A leucine on one of the target's helices, with arginines close by, marks the binding site on this Fis family transcriptional regulator. The binder is a 72-residue minibinder that meets it with its second and third helices. All structures and binding effects described here are computed, not measured.

Target sequence: MNRKRNGGRYVSSKTSAKATLLPPKLESVRSLSLRSHIALAALRAGSGNGHLLSDLIRVLYLAWYLREAGFGAADRLLFPEAAEALERSAARATADNVWQVSPDDAAILERLLALHDQQLASTPVGAMLEAQKRLSRFAKSDRKTPWQDAGP

Starting binder sequence: SEEISKEIEKLKKEVEKLYKKIKKKKPDTEDMKEIQEIYDKLMGLVENATEEEVKRIIPILEMLRDYFSSLL

A model of the two together, with the target as the first chain:
């Protein structure tokens, strides 16, 4: 019985095998949601920075992988639109050292955050961990976006 | 407005009180680092917010209060 709980092999991760079937704990969901909303609020106010922009890019890519796994409902066009919004902010930061998003771009990113909040509330821990692994593999790859391979 | 200013001041005090209680529990170093980063960034936004920005920040402060409450 106890060997099955440990998965028959010793997992060096911080998460037990049974725990991967459970949704993330409520406080973890609140922390992740809170970080993303703070990042957007800072970018709206022009008080963002490169780390906060990177946080939103990470949310964008994670939200894509979770949607591909069946979690959350969103138009696929949301993802390239949000990517363009973040690219515009990055371009302005490079040109003018201003870390800000326009009101129109902020609206797109709010739709992304609403989707991600839905995903955080409904996604089992195991699926979240798998999406994070896919993000890590993407980050190490030569691919420009996760959705360039989004075939049928 | 005076109603919005009272709301944000109340929320600031609630969040500050919760933050102090969390620090006294001496959470794990990585957890405390994350908690401090979230707290410092949001409180900085509150201190520098324009009247229009304050309206958007109030729901985020409520989320932070709820998050901190869940840690106690």
């Amino acid at each position: 019985m106890n060997r099955k709980r440990n998965g028959g092999r010793y997992v060096s991760s911080k998460t037990s095998a049974k725990a991967t079937l459970l949704p993330p704990k409520l406080e973890s969901v609140r922390s992740l949601s809170l970080r993303s909303h703070i990042a957007l609020a800072a970018l709206r106010a022009g008080s963002g920075n490169g780390h906060l922009l990177s946080d939103l890019i990470r949310v964008l890519y994670l939200a894509w992988y979770l949607r591909e796994a069946g979690f959350g409902a969103a138009d696929r066009l949301l993802f390239p639109e949000a990517a363009e919004a973040l690219e515009r902010s990055a371009a302005r930061a490079t040109a003018d050292n201003v870390w800000q998003v326009s009101p129109d771009d902020a609206a797109i990113l709010e739709r992304l955050l609403a989707l991600h909040d839905q995903q955080l509330a409904s996604t089992p821990v195991g699926a979240m961990l798998e999406a994070q692994k896919r993000l890590s593999r993407f980050a190490k790859s030569d691919r420009k976006t996760p959705w360039q391979d989004a075939g049928p | 407005s005076e109603e919005i200013s009272k709301e944000i001041e109340k929320l600031k005090k609630e969040v500050e009180k919760l933050y102090k209680k969390i620090k006294k529990k001496k959470p794990d170093t990585e957890d405390m680092k994350e908690i401090q980063e979230i707290y410092d960034k949001l409180m900085g936004l509150v201190e520098n917010a324009t009247e229009e920005e304050v309206k958007r920040i109030i729901p985020i402060l409520e989320m932070l209060r709820d998050y901190f409450s869940s840690l106690l």

That leucine is the target's L34, and binder residues I38, M63, L64 and Y67 start out gathered around it.

## Step 1: Position 60

Would switching from the starting design to the I60V variant improve predicted binding? No, it is a large setback. Binder I60, in helix 3, rests against target H37, and with valine the model finds no reliable binding arrangement. The shorter side chain may not reach the histidine ring.

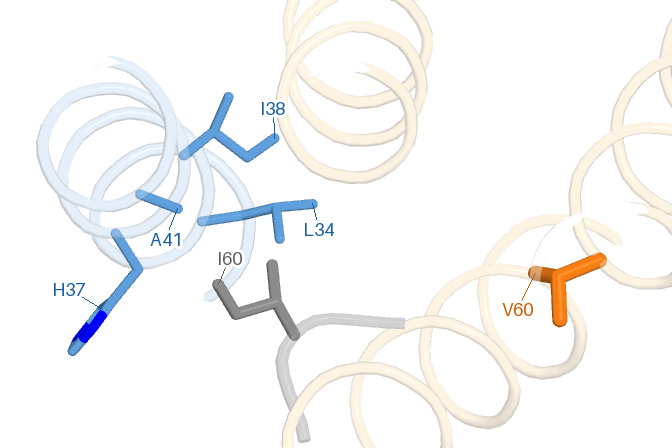
I60V overlaid on the earlier pose near target L34, H37, I38 and A41, with the old side chain gray, the new one orange and target residues blue. Throughout, dashed lines are the polar contacts of just the one model drawn; the description keeps to bonds found in a majority of the models.

## Step 2: Position 64

Before L64M goes on the order sheet, is it expected to hurt binding? No, it helps. Both leucine and methionine at this helix 3 position lie against target L34. The partner is unchanged, so the gain may come from a flexible, unbranched chain fitting it more closely. L64M is carried forward.

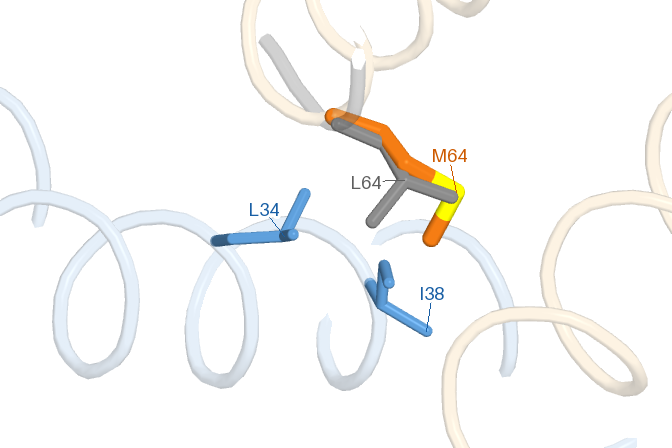
L64M beside target L34 and I38.

## Step 3: Positions 30, 67 and 70

What does E30W+Y67L+S70W do to predicted binding strength? It falls sharply, and the complex becomes uncertain. Binder Y67 covers target R30, S31 and L34, while binder S70 only grazes the target and E30 makes no lasting contact. Losing the broad ring could be costly, but either tryptophan could also be responsible.

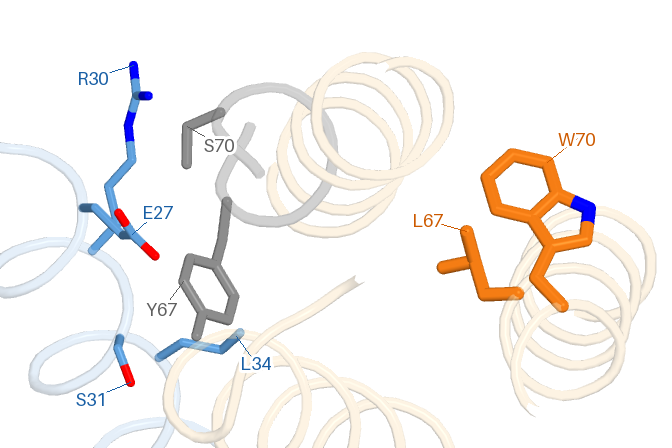
Y67L and S70W overlaid on the earlier pose, with target E27, R30, S31 and L34.

## Step 4: Positions 38, 53 and 66

Does I38M+E53L+D66V improve the modelled fit at the interface? No, it worsens greatly, leaving no dependable pose. Binder I38, in helix 2, sits against target L34 and R35. Binder E53 and D66 brush target A45 and R30. Removing two acids facing an arginine-rich site may be unfavorable, though no substitution is isolated.

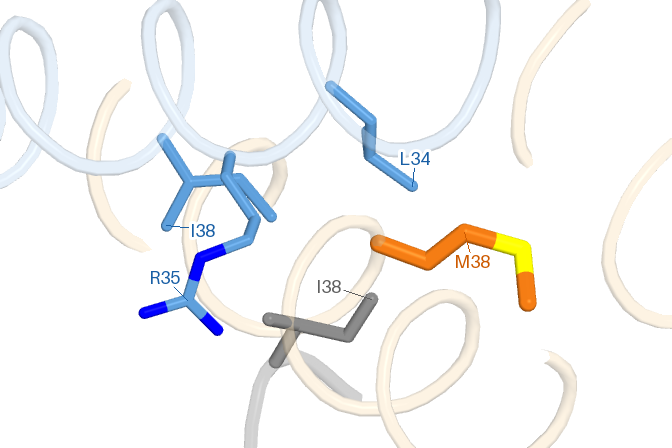
I38M overlaid on the earlier pose, with target L34, R35 and I38.

## Step 5: Position 56

Would trading the best design so far for its R56Y variant improve predicted binding? No, it is a major setback. Binder R56, in helix 3, leans on target R44 despite their shared positive charge. Tyrosine would remove that repulsion, yet this variant has no well-defined placement. The contacts do not explain why.

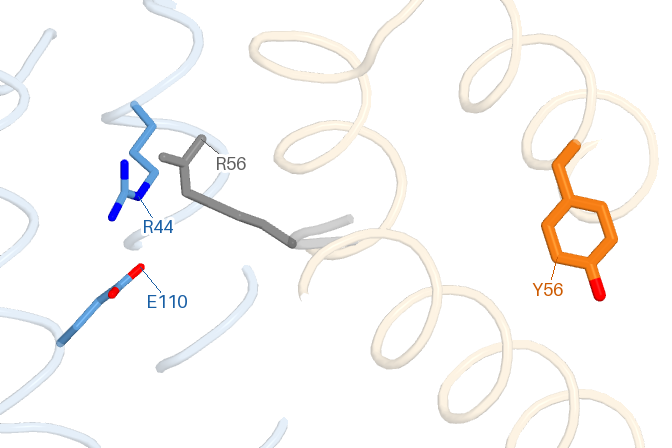
R56Y overlaid on the earlier pose, with target R44 and E110.

## Step 6: Positions 63, 66 and 70

If we order M63Y+D66L+S70E, should we expect binding to suffer? Yes, severely, and the model cannot dock it with confidence. Binder M63 nestles against target S33, L34 and H37, where a rigid ring might not fit. The two other substitutions alter the charge near target R30, so the cause stays open.

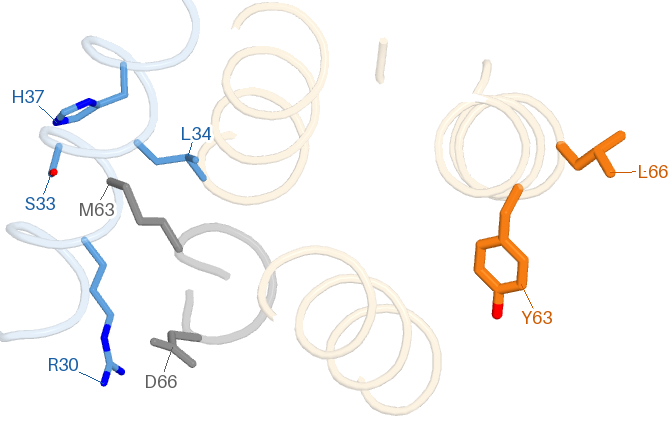
M63Y and D66L overlaid on the earlier pose, with target R30, S33, L34 and H37.

## Step 7: Position 42

How does L42I affect computed binding strength? It drops steeply. Either side chain at this helix 2 position touches target I38, and binder E53 even gains contact with target A45. The contacts do not account for the loss, although branching next to the backbone may disturb the helix or its packing.

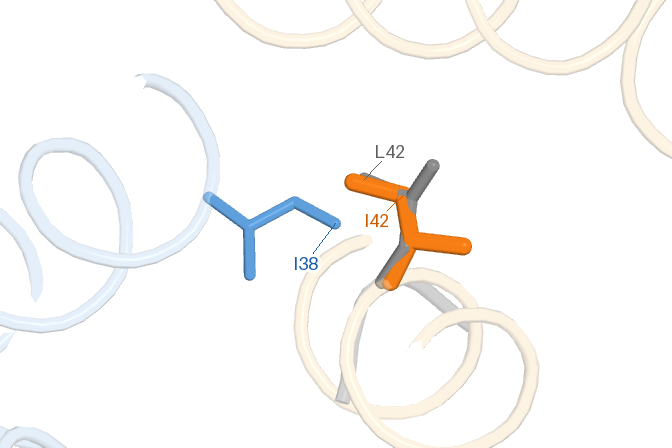
L42I beside target I38.

## Step 8: Positions 30, 41 and 66

Does E30D+K41M+D66E improve complementarity? No, predicted binding is about the same. Binder K41, in helix 2, lies along target I38, A42 and L52 and hydrogen bonds to the backbone of target S47. Methionine keeps only I38 and L52. Binder E66 forms a salt bridge with target R30, while D30 stays out of steady contact. Gains and losses may cancel, and the variant is not kept.

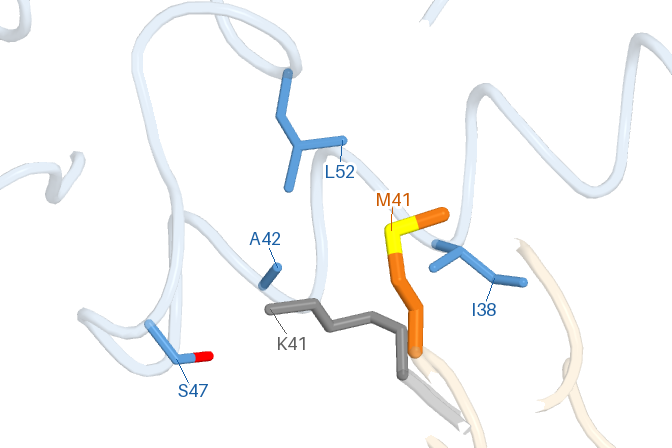
K41M with target I38, A42, S47 and L52.

## Step 9: Positions 30, 41 and 67

Would the E30P+K41Q+Y67F variant be an upgrade in predicted binding? No, it is a setback. Binder Q41 loses the hydrogen bond and only skims target I38 and L52. Binder F67 retains the tyrosine's partners and adds target E27. Thinner packing at 41 is a plausible cause, but P30, though without steady target contact, could strain helix 2.

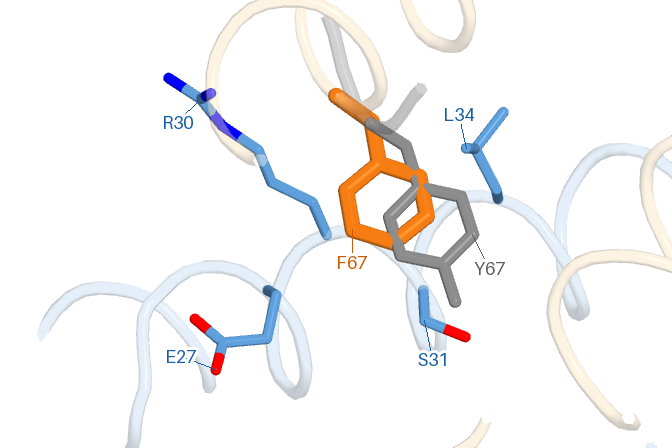
Y67F with target E27, R30, S31 and L34.

## Step 10: Position 66

Before ordering D66E on its own, should we expect it to hurt binding? Yes, badly. Binder D66 hardly reaches target R30, and glutamate bridges to that arginine in step 8. Here, however, no trustworthy pose emerges. The contacts offer no reason, and the effect seems to depend on accompanying substitutions.

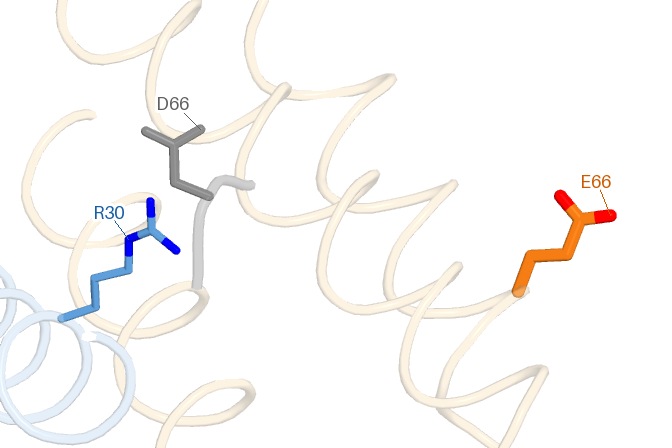
D66E overlaid on the earlier pose, with target R30.

## Step 11: Position 70

What is the predicted impact of S70G on binding strength? It decreases greatly, and the binder's placement becomes doubtful. Binder S70 makes only glancing contact with target E27 and R30, seemingly too little to explain this. Glycine may instead loosen the end of helix 3, which carries binder Y67.

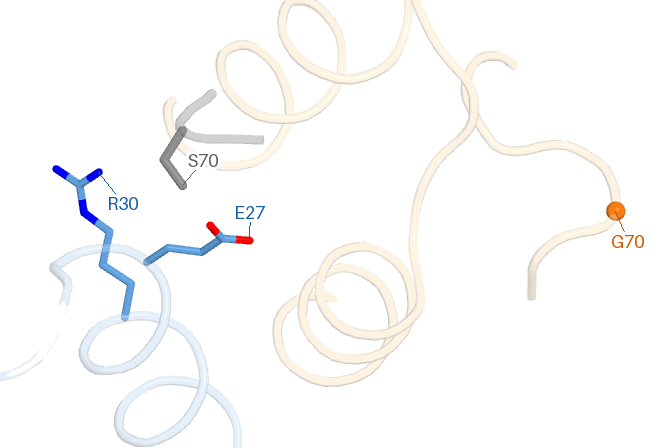
S70G overlaid on the earlier pose, with target E27 and R30.

## Step 12: Positions 41, 63 and 64

Does K41Y+M63I+M64T make the surfaces match better? No, predicted binding is far worse, with no convincing complex. Binder M63 and M64 both press on target L34, and shorter, branched replacements may leave gaps there. Tyrosine also puts a bulky ring in place of the slender binder K41. Their separate effects are unknown.

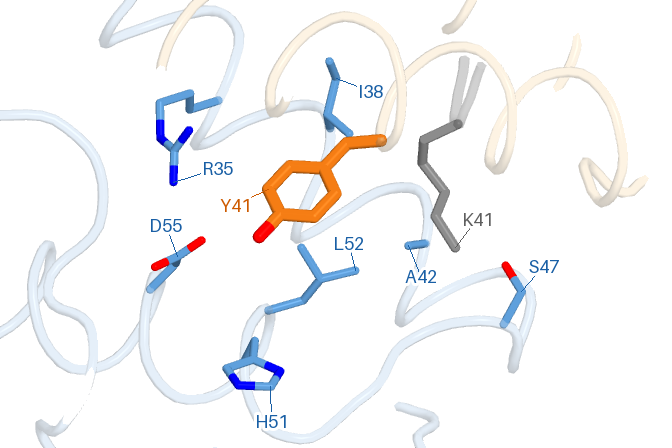
K41Y with target residues including I38, A42, S47 and L52.

## Step 13: Positions 41, 56 and 64

Would replacing the best design so far with K41F+R56H+M64R improve predicted binding? No, it is a heavy setback, and the pose is unresolved. Arginine at binder position 64 would bring charge against the nonpolar target L34. Phenylalanine cannot make lysine's hydrogen bond to target S47, and histidine shortens the reach toward target R44. Any of these could contribute.

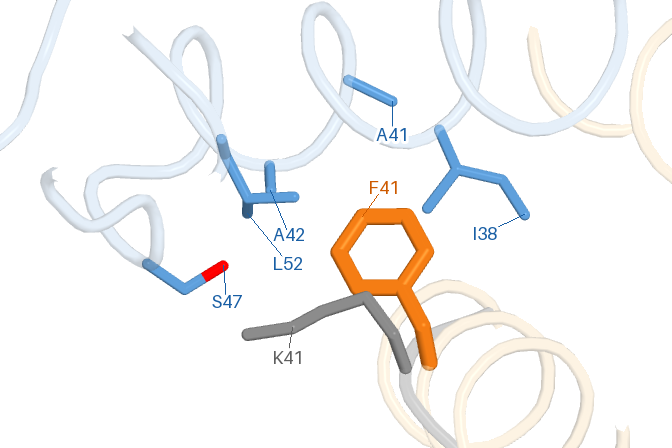
K41F overlaid on the earlier pose, with target I38, A41, A42, S47 and L52.

## Step 14: Positions 38, 41 and 66

Is I38M+K41M+D66E expected to hurt binding if we order it? No, it helps. Binder M38 keeps target L34 and R35 and also reaches target I38. Binder M41 gives up the hydrogen bond but holds target I38, A42 and L52, and binder E66 pairs with target R30.

The methionines appear to make a more continuous nonpolar surface. Comparison with step 8 points toward M38, but that variant also differs at position 30, so the credit stays shared. All three substitutions are carried forward.

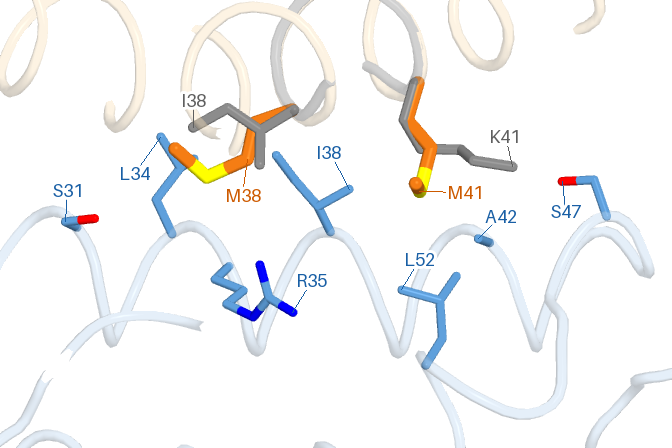
K41M and I38M with target residues including L34, R35, I38, A42 and L52.

## Step 15: Position 56

What does R56Y do to predicted binding strength in this updated binder? It leaves it essentially unaffected. Binder Y56 lies against target A41 and R44 without the charge repulsion, and binder E53 meets target A45. These contacts bring no clear gain, so R56 stays. The contrast with step 5 suggests that the revised interface is more forgiving.

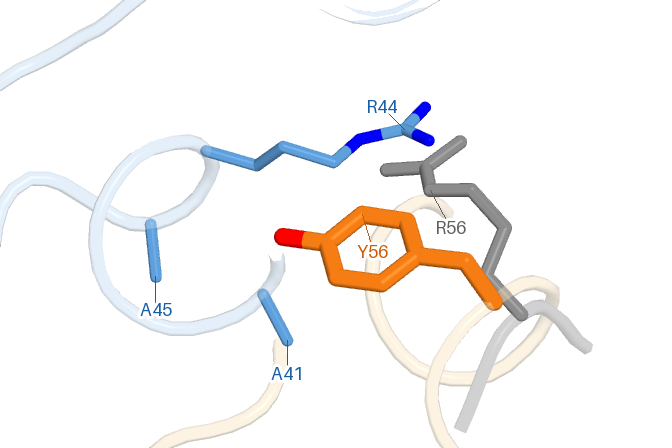
R56Y with target A41, R44 and A45.

## Step 16: Positions 31, 57 and 70

Does D31A+I57L+S70T improve the fit to the target? No, modelled binding is about unchanged. Binder A31, like the aspartate, has no stable target contact, and binder L57 just brushes target A41. Binder T70 settles against target R30 as binder E66 loses its packing there, which looks like an even trade. The substitutions are not kept.

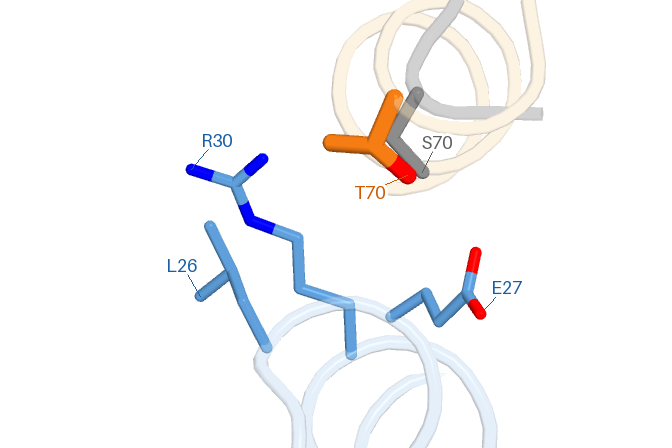
S70T with target L26, E27 and R30.

## What the target asks of a binder

The best design overall carries I38M+K41M+L64M+D66E. It is predicted to bind far better than the start, with a confidently modelled interface.

Final binder sequence: SEEISKEIEKLKKEVEKLYKKIKKKKPDTEDMKEIQEMYDMLMGLVENATEEEVKRIIPILEMMREYFSSLL

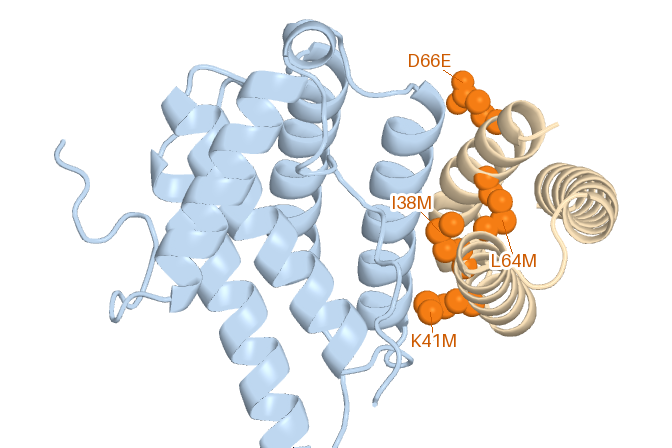
The whole final complex, with the target pale blue, the binder pale orange and side chains that differ from the start as orange spheres.

The predictions favor long, flexible nonpolar side chains over target L34 and I38, supplied by methionines at binder positions 38, 41, 63 and 64. Only M64 has its benefit shown in isolation. They also favor keeping binder L42, and I60 against target H37. Binder L45 covers target A41 and A42, and an aromatic ring at binder position 67 spans target E27, R30, S31 and L34.

Around that core, binder E34, E37 and E66 form modelled salt bridges with target R35, R5 and R30, respectively. E66 is favored only together with M38 and M41. Relieving the like-charge pair at binder position 56 with tyrosine brings no predicted reward.

The predictions argue against valine at binder position 60, isoleucine at 42 and glycine at 70. More tentatively, since these come only in combinations, they disfavor rings at 41 or 63, polar or charged residues at 64 and nonpolar residues at 66.